User: The target is the ImmA/IrrE family metallo-endopeptidase from Ligilactobacillus acidipiscis.

Target sequence: MSIKSDVGDLVKQYKTIDPFILISRLGIGYLETPFDMETLGVTVTSDNHSTITLNQNILTFQKPFIAAHELGHVIEHKGESTTFFREQCFGCNIPRIEAEANKFAFNLLLFELNDNEVEYNKYDIVRQLEFPDSMASYI

Starting minibinder: MSEEERKERIRKTVEKILKKVYGEDRPFEVNVFPHGKAPEPAYPFQAPDGELFDVRIIPLPNQ

In silico complex, binder last:
């Protein structure tokens, strides 16, 4: 099974690409709290319940991507607790599970454009989110 | 599950989150309140069933 297929199944089942709505409908706990700026998000899984936490200090327009990234951990890496660090938006040697979560996030947020075969410039996408150009490799 | 059991589960979850981010050597006091009842600053927590709680997180000095 692929990340693209998993995203497609999720969107078709819940009729939304909004990661916050998906988190709620999937029964995932959600918290926003201040962290230092190095930590973007955290997923903790305990007693078969996952909880997603975002750094409250993330720019508001970036939060859907970070939420979708953490949701990717819940869907693709179930049973693992993870921490997403800001440096993982810049590095060329990020952990594989973090790369998979980035791919999940872009597949989710760009689902409607991809499904309708709309052409877009992937570098415009990451620049609009104020991410480094290297993040376009996950699109 | 009772409200008090739910609050205790939330408290333990938040403690795990803080330990994951900051490590075991940085203690916090975590208190969970019904939505709208916590003194500020408080952070909204959405439980798996959609119910909202307020969470206070207070750094403690090391022992």
């Amino acid at each position: 099974m692929s990340i693209k297929s998993d995203v497609g199944d999720l969107v078709k089942q819940y009729k939304t690409i909004d990661p916050f709505i998906l988190i709620s409908r999937l029964g995932i706990g959600y918290l926003e709290t201040p962290f230092d700026m190095e930590t973007l998000g955290v997923t903790v899984t305990s007693d078969n319940h996952s909880t997603i936490t975002l750094n409250q200090n993330i720019l508001t327009f970036q939060k859907p991507f970070i939420a979708a990234h953490e949701l990717g951990h819940v869907i693709e890496h179930k049973g693992e607790s993870t921490t997403f660090f800001r440096e993982q938006c810049f590095g060329c040697n990020i952990p594989r599970i973090e790369a998979e979560a980035n791919k999940f996030a872009f597949n989710l947020l760009l689902f409607e454009l991809n499904d309708n075969e709309v052409e877009y410039n992937k570098y415009d996408i990451v620049r609009q989110l104020e991410f480094p150009d290297s993040m376009a490799s996950y699109i | 599950m009772s409200e008090e059991e739910r609050k205790e589960r939330i408290r333990k979850t938040v403690e795990k989150i803080l330990k994951k981010v900051y490590g075991e050597d940085r203690p916090f006091e975590v208190n969970v309140f019904p939505h709208g009842k916590a003194p500020e600053p408080a952070y909204p927590f959405q439980a798996p069933d959609g119910e909202l709680f307020d969470v206070r997180i207070i750094p403690l000095p090391n022992q």

Expert: All structures and outcomes here are computed predictions, untested by experiment.

User: In the binder's helix, Arg9 grazes target Asp47 and His49, and Val21 packs against target Phe35, Thr39 and Val42. Its strand residue Gln46 makes a backbone hydrogen bond with target Tyr30. Does R9Y/V21F/Q46I improve binding?

Expert: No, a large predicted regression, with no reliable placement on the target. Phenylalanine may be too bulky for Val21's niche, though no substitution is isolated.

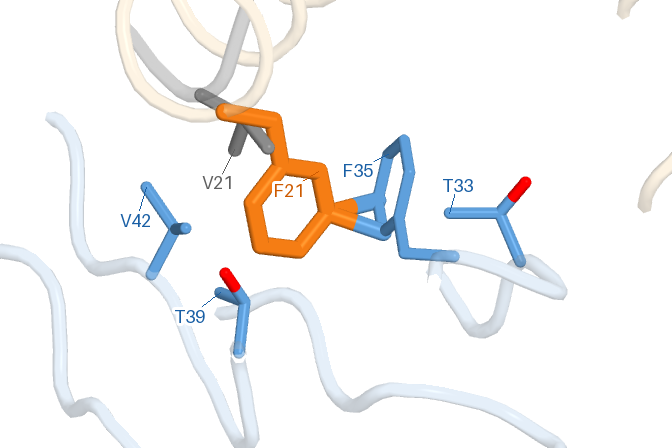
V21F beside target Phe35, Thr39 and Val42, with the old side chain gray, the new orange and the target blue. Throughout, dashed lines are the polar contacts of just the one model drawn; only those that persist from model to model count as bonds in the text.

User: What is the expected affinity change for R9W/Q46I, at two of those positions?

Expert: A predicted increase, making this the current lead. Trp9 packs against target Asp47 and His49, while Ile46 keeps the backbone bond and adds packing on Tyr30. Binder Lys16 also gains a hydrogen bond to target Thr45's backbone. Both new side chains probably help by burying more surface.

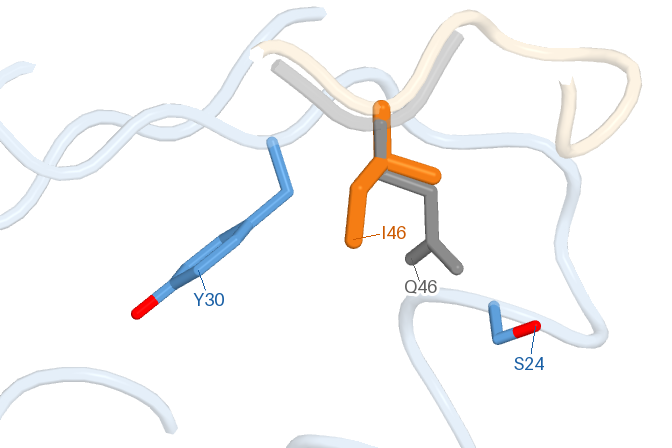
Q46I near target Ser24 and Tyr30.

User: Helix residue Ile17 touches target Val42, Val44 and Thr53; strand residue Phe45 touches target Leu31 and Thr51. After I17T/F45E, does the binder bind more or less avidly?

Expert: Much less avidly, the prediction suggests, and no dependable complex emerges. Polar and charged groups probably suit this largely nonpolar patch poorly.

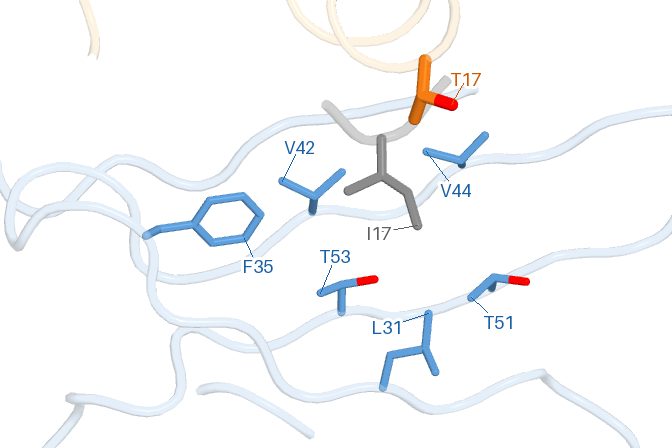
I17T among target Leu31, Val42, Val44 and Thr53.

User: Binder loop residues His35 and Ala42 make no lasting contact, and strand residue Pro44 skims target Tyr30, Leu31 and Glu32. Comment on whether H35Y/A42H/P44V favours or disfavours binding.

Expert: It favours predicted binding and becomes the current lead, retaining Trp9 and Ile46. Contacts at these three positions are unchanged, so they don't explain the gain. Valine may support the strand better than proline.

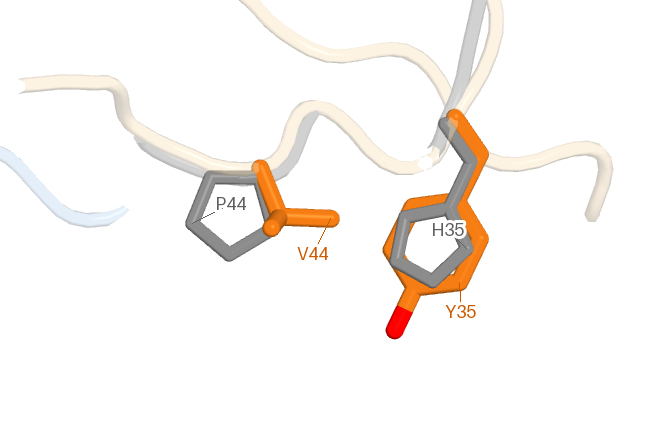
P44V and H35Y, with no target residue close enough to draw.

User: In the helix, Lys20 touches target Val42, Ser81 and Thr82, hydrogen-bonding to Ser81's backbone, and Tyr22 touches target Phe35. Binder Val44 only brushes the target. Is K20M/Y22L/V44L an improvement?

Expert: No, a large predicted regression. Met20 keeps the packing without the hydrogen bond, Leu22 loses Phe35, and Leu44 stays peripheral. Binder Pro48 gains target Gly29, but Val21 loses target Val42. Poorer nonpolar packing may be responsible.

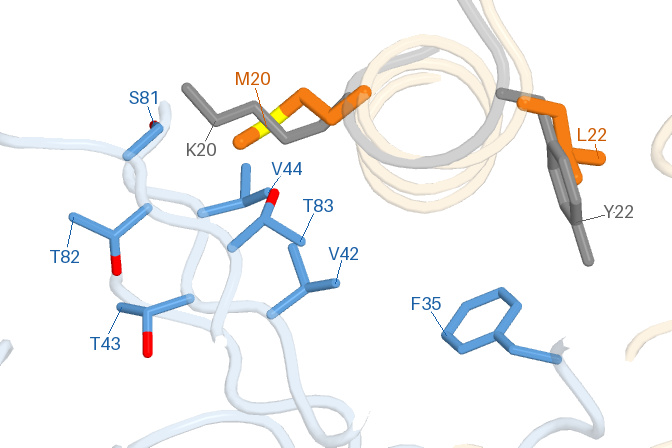
K20M and Y22L with target Phe35, Val42, Ser81 and Thr82.

User: Strand residue Tyr43 rests on target Thr33 and Pro34, and Lys20 bonds to Ser81. What affinity change is expected for K20R/Y43I?

Expert: A large predicted decrease. Arg20 keeps that bond and adds one to target Thr83, while Ile43 trades Pro34 for Leu31. Target Val42 gains contact with binder Ile17, as does Phe35, but loses positions 20 and 21, suggesting a less favourable seating of the helix.

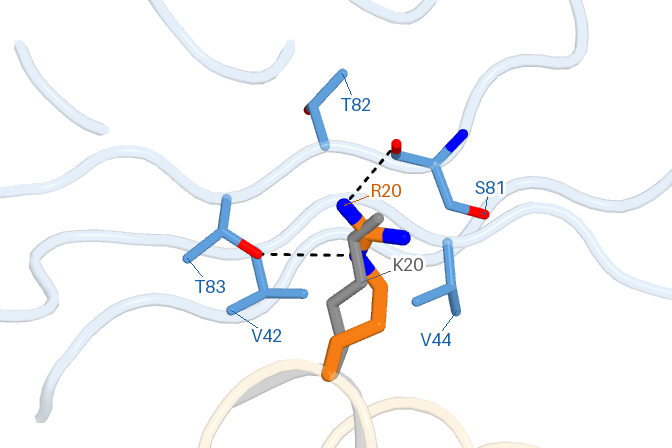
K20R near target Val42, Ser81, Thr82 and Thr83.

User: In the current lead, Trp9 covers target Ser46, Asp47 and His49 and bonds to Ser46's backbone; Ile46 lies against target Tyr30. Does W9E/I46R bind more or less avidly?

Expert: Less avidly, by prediction. Glu9 merely grazes His49, and Arg46 keeps only the backbone bond. Losing both packing contacts is the likely cost.

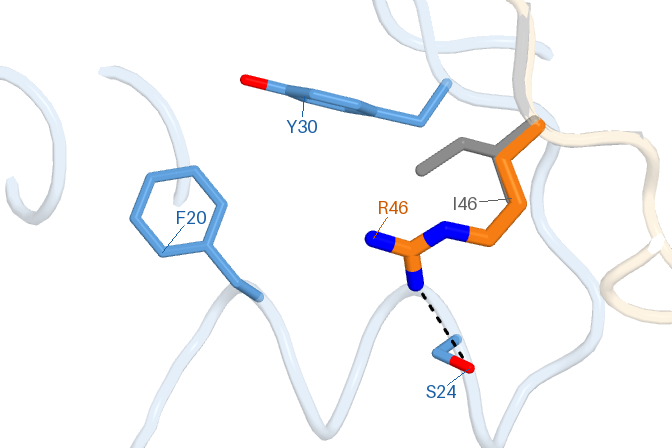
I46R near target Phe20, Ser24 and Tyr30.

User: Ile17 sits on target Val44 and Thr53, and Val21 on target Phe35, Thr39 and Val42. Does I17T/V21K favour or disfavour binding?

Expert: It disfavours predicted binding. Thr17 exchanges Val44 for Val42. Lys21 loses Val42 but forms a salt bridge with target Asp36 and a hydrogen bond to Thr39, and binder Phe45 gains target Gly29. The polar bonds apparently cannot replace the nonpolar fit.

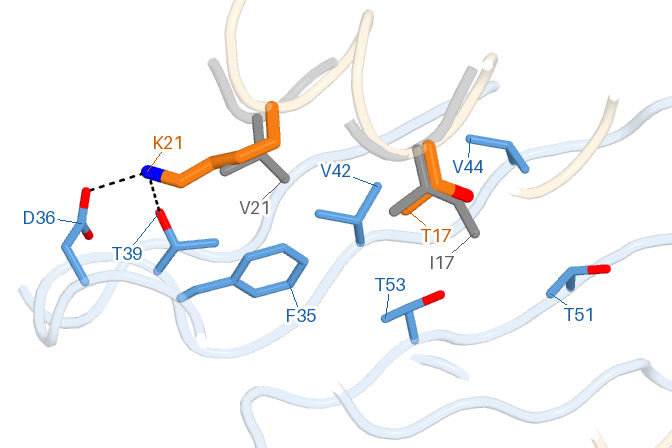
I17T and V21K with target Phe35, Asp36, Thr39, Val42 and Val44.

User: Along the helix, Thr13 touches target Thr51, Lys16 touches target Val44 and bonds to Thr45's backbone, and Lys20 bonds to Ser81. Does T13V/K16R/K20Y improve binding?

Expert: No, a large predicted regression, without a trustworthy pose. Larger side chains at 16 and 20 might crowd the helix, but the cause is unresolved.

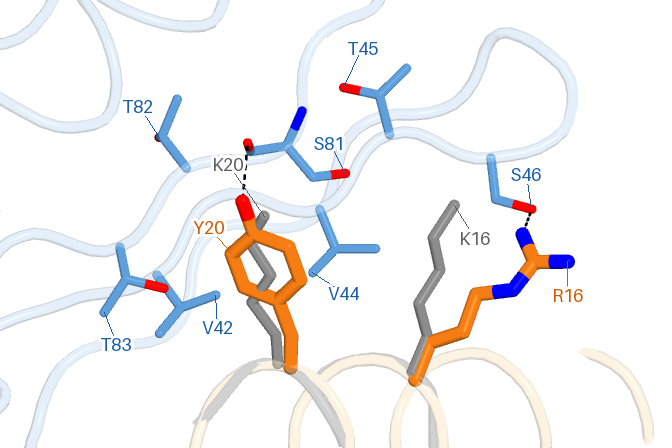
K20Y and K16R near target Val44, Thr45, Ser81 and Thr82.

User: Ile17 contacts target Val44 and Thr53, and Tyr22 target Phe35. What is the expected affinity change for I17W/Y22V?

Expert: A large predicted decrease, with no convincing complex. Tryptophan may overfill position 17, while valine may fall short of Phe35.

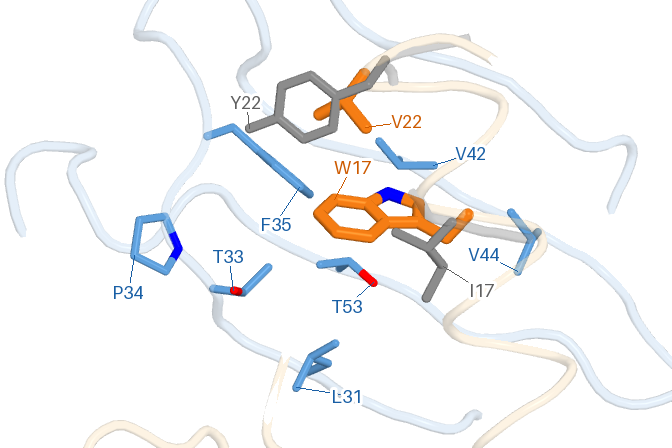
I17W and Y22V laid onto the earlier design's pose, near target Phe35, Val44 and Thr53.

User: Tyr43 contacts target Thr33 and Pro34, and Ile46 target Tyr30. After Y43P/I46R, is binding more or less avid?

Expert: Far less avid, the prediction indicates. Pro43 keeps only Thr33, Arg46 keeps its backbone bond without packing, and Val21 loses target Val42. Proline may also distort the strand.

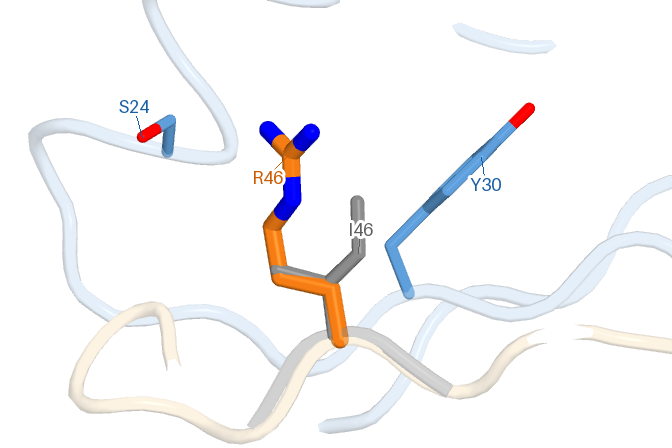
I46R beside target Ser24 and Tyr30.

User: Lys16 bonds to target Thr45, and Val21 nestles against target Phe35, Thr39 and Val42. Comment on how K16V/V21F affects binding.

Expert: It strongly disfavours predicted binding, leaving the pose uncertain. Valine cannot make lysine's hydrogen bond, and both mutants containing Phe21 fare badly, consistent with crowding.

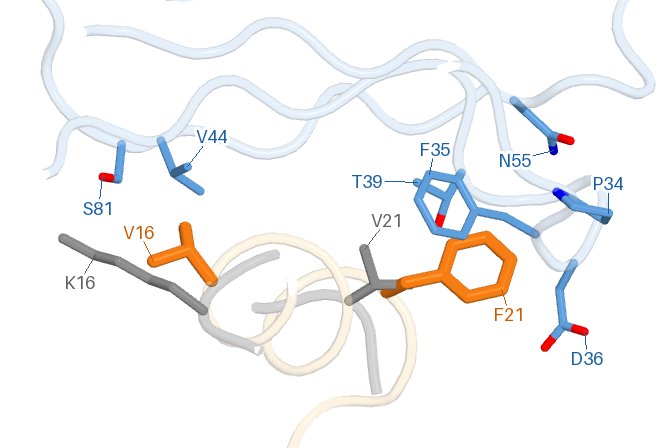
V21F and K16V laid onto the earlier design's pose, near target Phe35, Thr39 and Val44.

User: Lys20 bonds to target Ser81, Phe45 covers target Leu31 and Thr51, and loop residue Pro48 touches target His49. Is K20R/F45V/P48K an improvement?

Expert: No, a large predicted regression, with no credible placement. Shrinking Phe45 plausibly leaves a gap, though either other substitution could contribute.

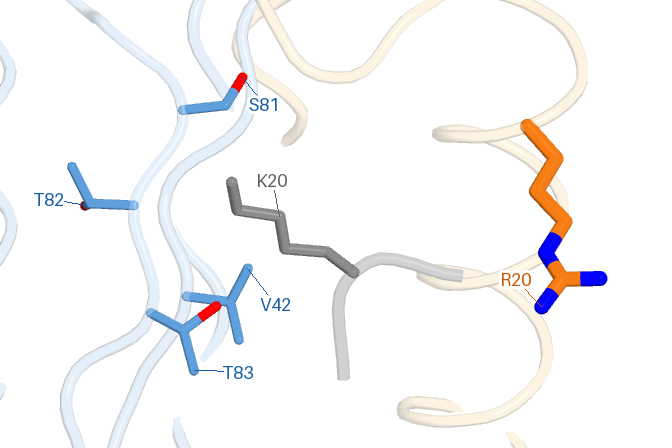
K20R laid onto the earlier design's pose, near target Val42, Ser81 and Thr82.

User: Lys20 touches target Val42, Ser81 and Thr82, and Tyr43 target Thr33 and Pro34. What affinity change is expected for K20Q/Y43Q?

Expert: None to speak of is predicted, and the current lead stays. Gln20 keeps Val42 and hydrogen-bonds to target Thr83 instead; Gln43 keeps Thr33. Neither the Ser81 bond nor the Pro34 contact therefore seems essential.

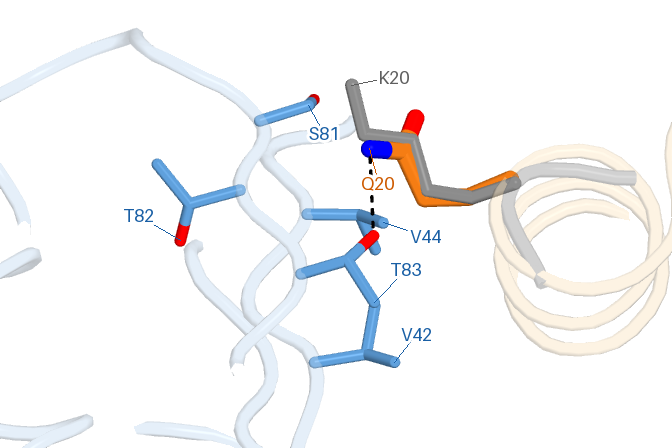
K20Q near target Val42, Ser81 and Thr83.

User: Lys16 meets target Val44 and Thr45, and Val21 the patch around target Phe35. Does K16I/V21S bind more or less avidly?

Expert: Much less avidly in the prediction, which finds no reliable pose. Isoleucine cannot bond to Thr45, and serine probably underfills the nonpolar niche.

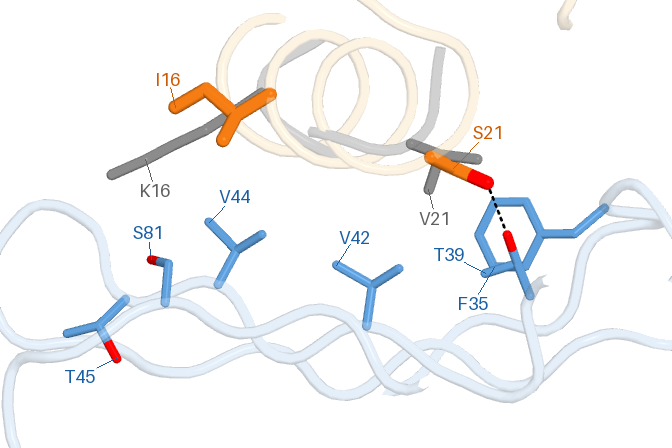
V21S and K16I near target Phe35, Val42, Val44 and Thr45.

User: Thr13 touches target Thr51, Tyr43 touches target Thr33 and Pro34, and strand residue Ala47 skims target Gly29. Does T13S/Y43W/A47R favour or disfavour binding?

Expert: It strongly disfavours predicted binding, with no dependable arrangement. Serine removes a methyl group while the others add bulk; which matters is unclear.

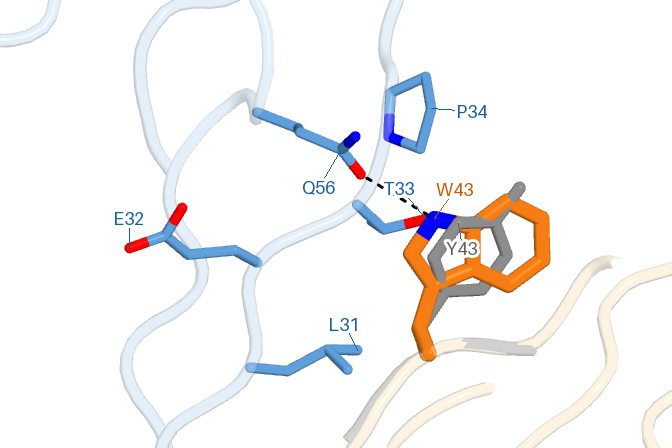
Y43W near target Thr33 and Pro34.

User: Tyr22 leans on target Phe35, and Ala47 lies by target Gly29. Does Y22P/A47S improve binding?

Expert: No, a large predicted regression, without a trustworthy complex. Proline removes the aromatic ring and may disrupt the helix end, though serine's share is unknown.

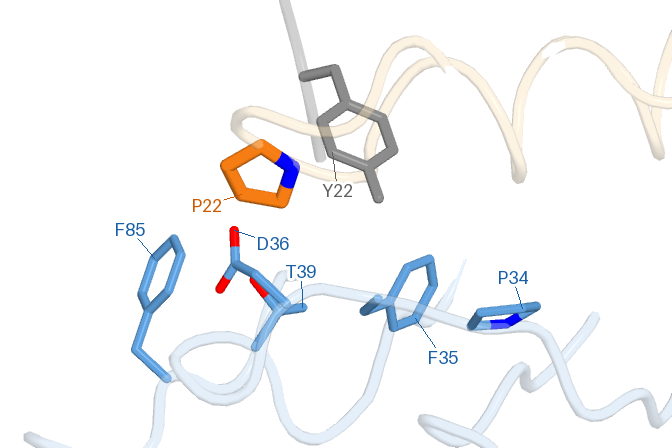
Y22P near target Pro34 and Phe35.

User: Which design is best overall, and what does this target want?

Expert: The best carries R9W/H35Y/A42H/P44V/Q46I, with a confidently modelled interface and far better predicted binding than the start.

Final sequence: MSEEERKEWIRKTVEKILKKVYGEDRPFEVNVFPYGKAPEPHYVFIAPDGELFDVRIIPLPNQ

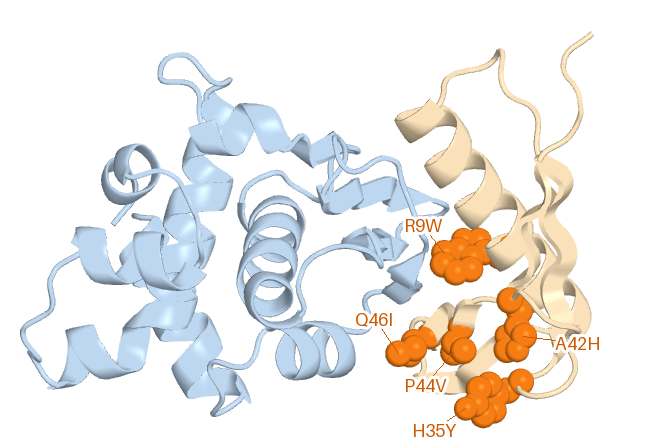
The final complex, with the target pale blue, the binder pale orange and the changed side chains as orange spheres.

The predictions favour a helix lying across the target's strands, beside a binder strand paired with target Tyr30. On the helix, they favour tryptophan at 9 against target Asp47 and His49, compact nonpolar Ile17 and Val21 over target Val44, Val42 and Phe35, and an aromatic at 22 against Phe35. Thr13 packs on target Thr51, while 16 and 20 seem to suit flexible hydrogen-bond donors such as lysine.

On the strand, they favour Phe45 over target Leu31, isoleucine at 46 against Tyr30, and tentatively valine at 44. Glutamines at 20 and 43 are tolerated together.

Avoid bulky or polar residues at 17 and 21, charges at 9, 45 and 46, and proline at 22 or 43. Every mutant combines substitutions, so these individual preferences remain inferences.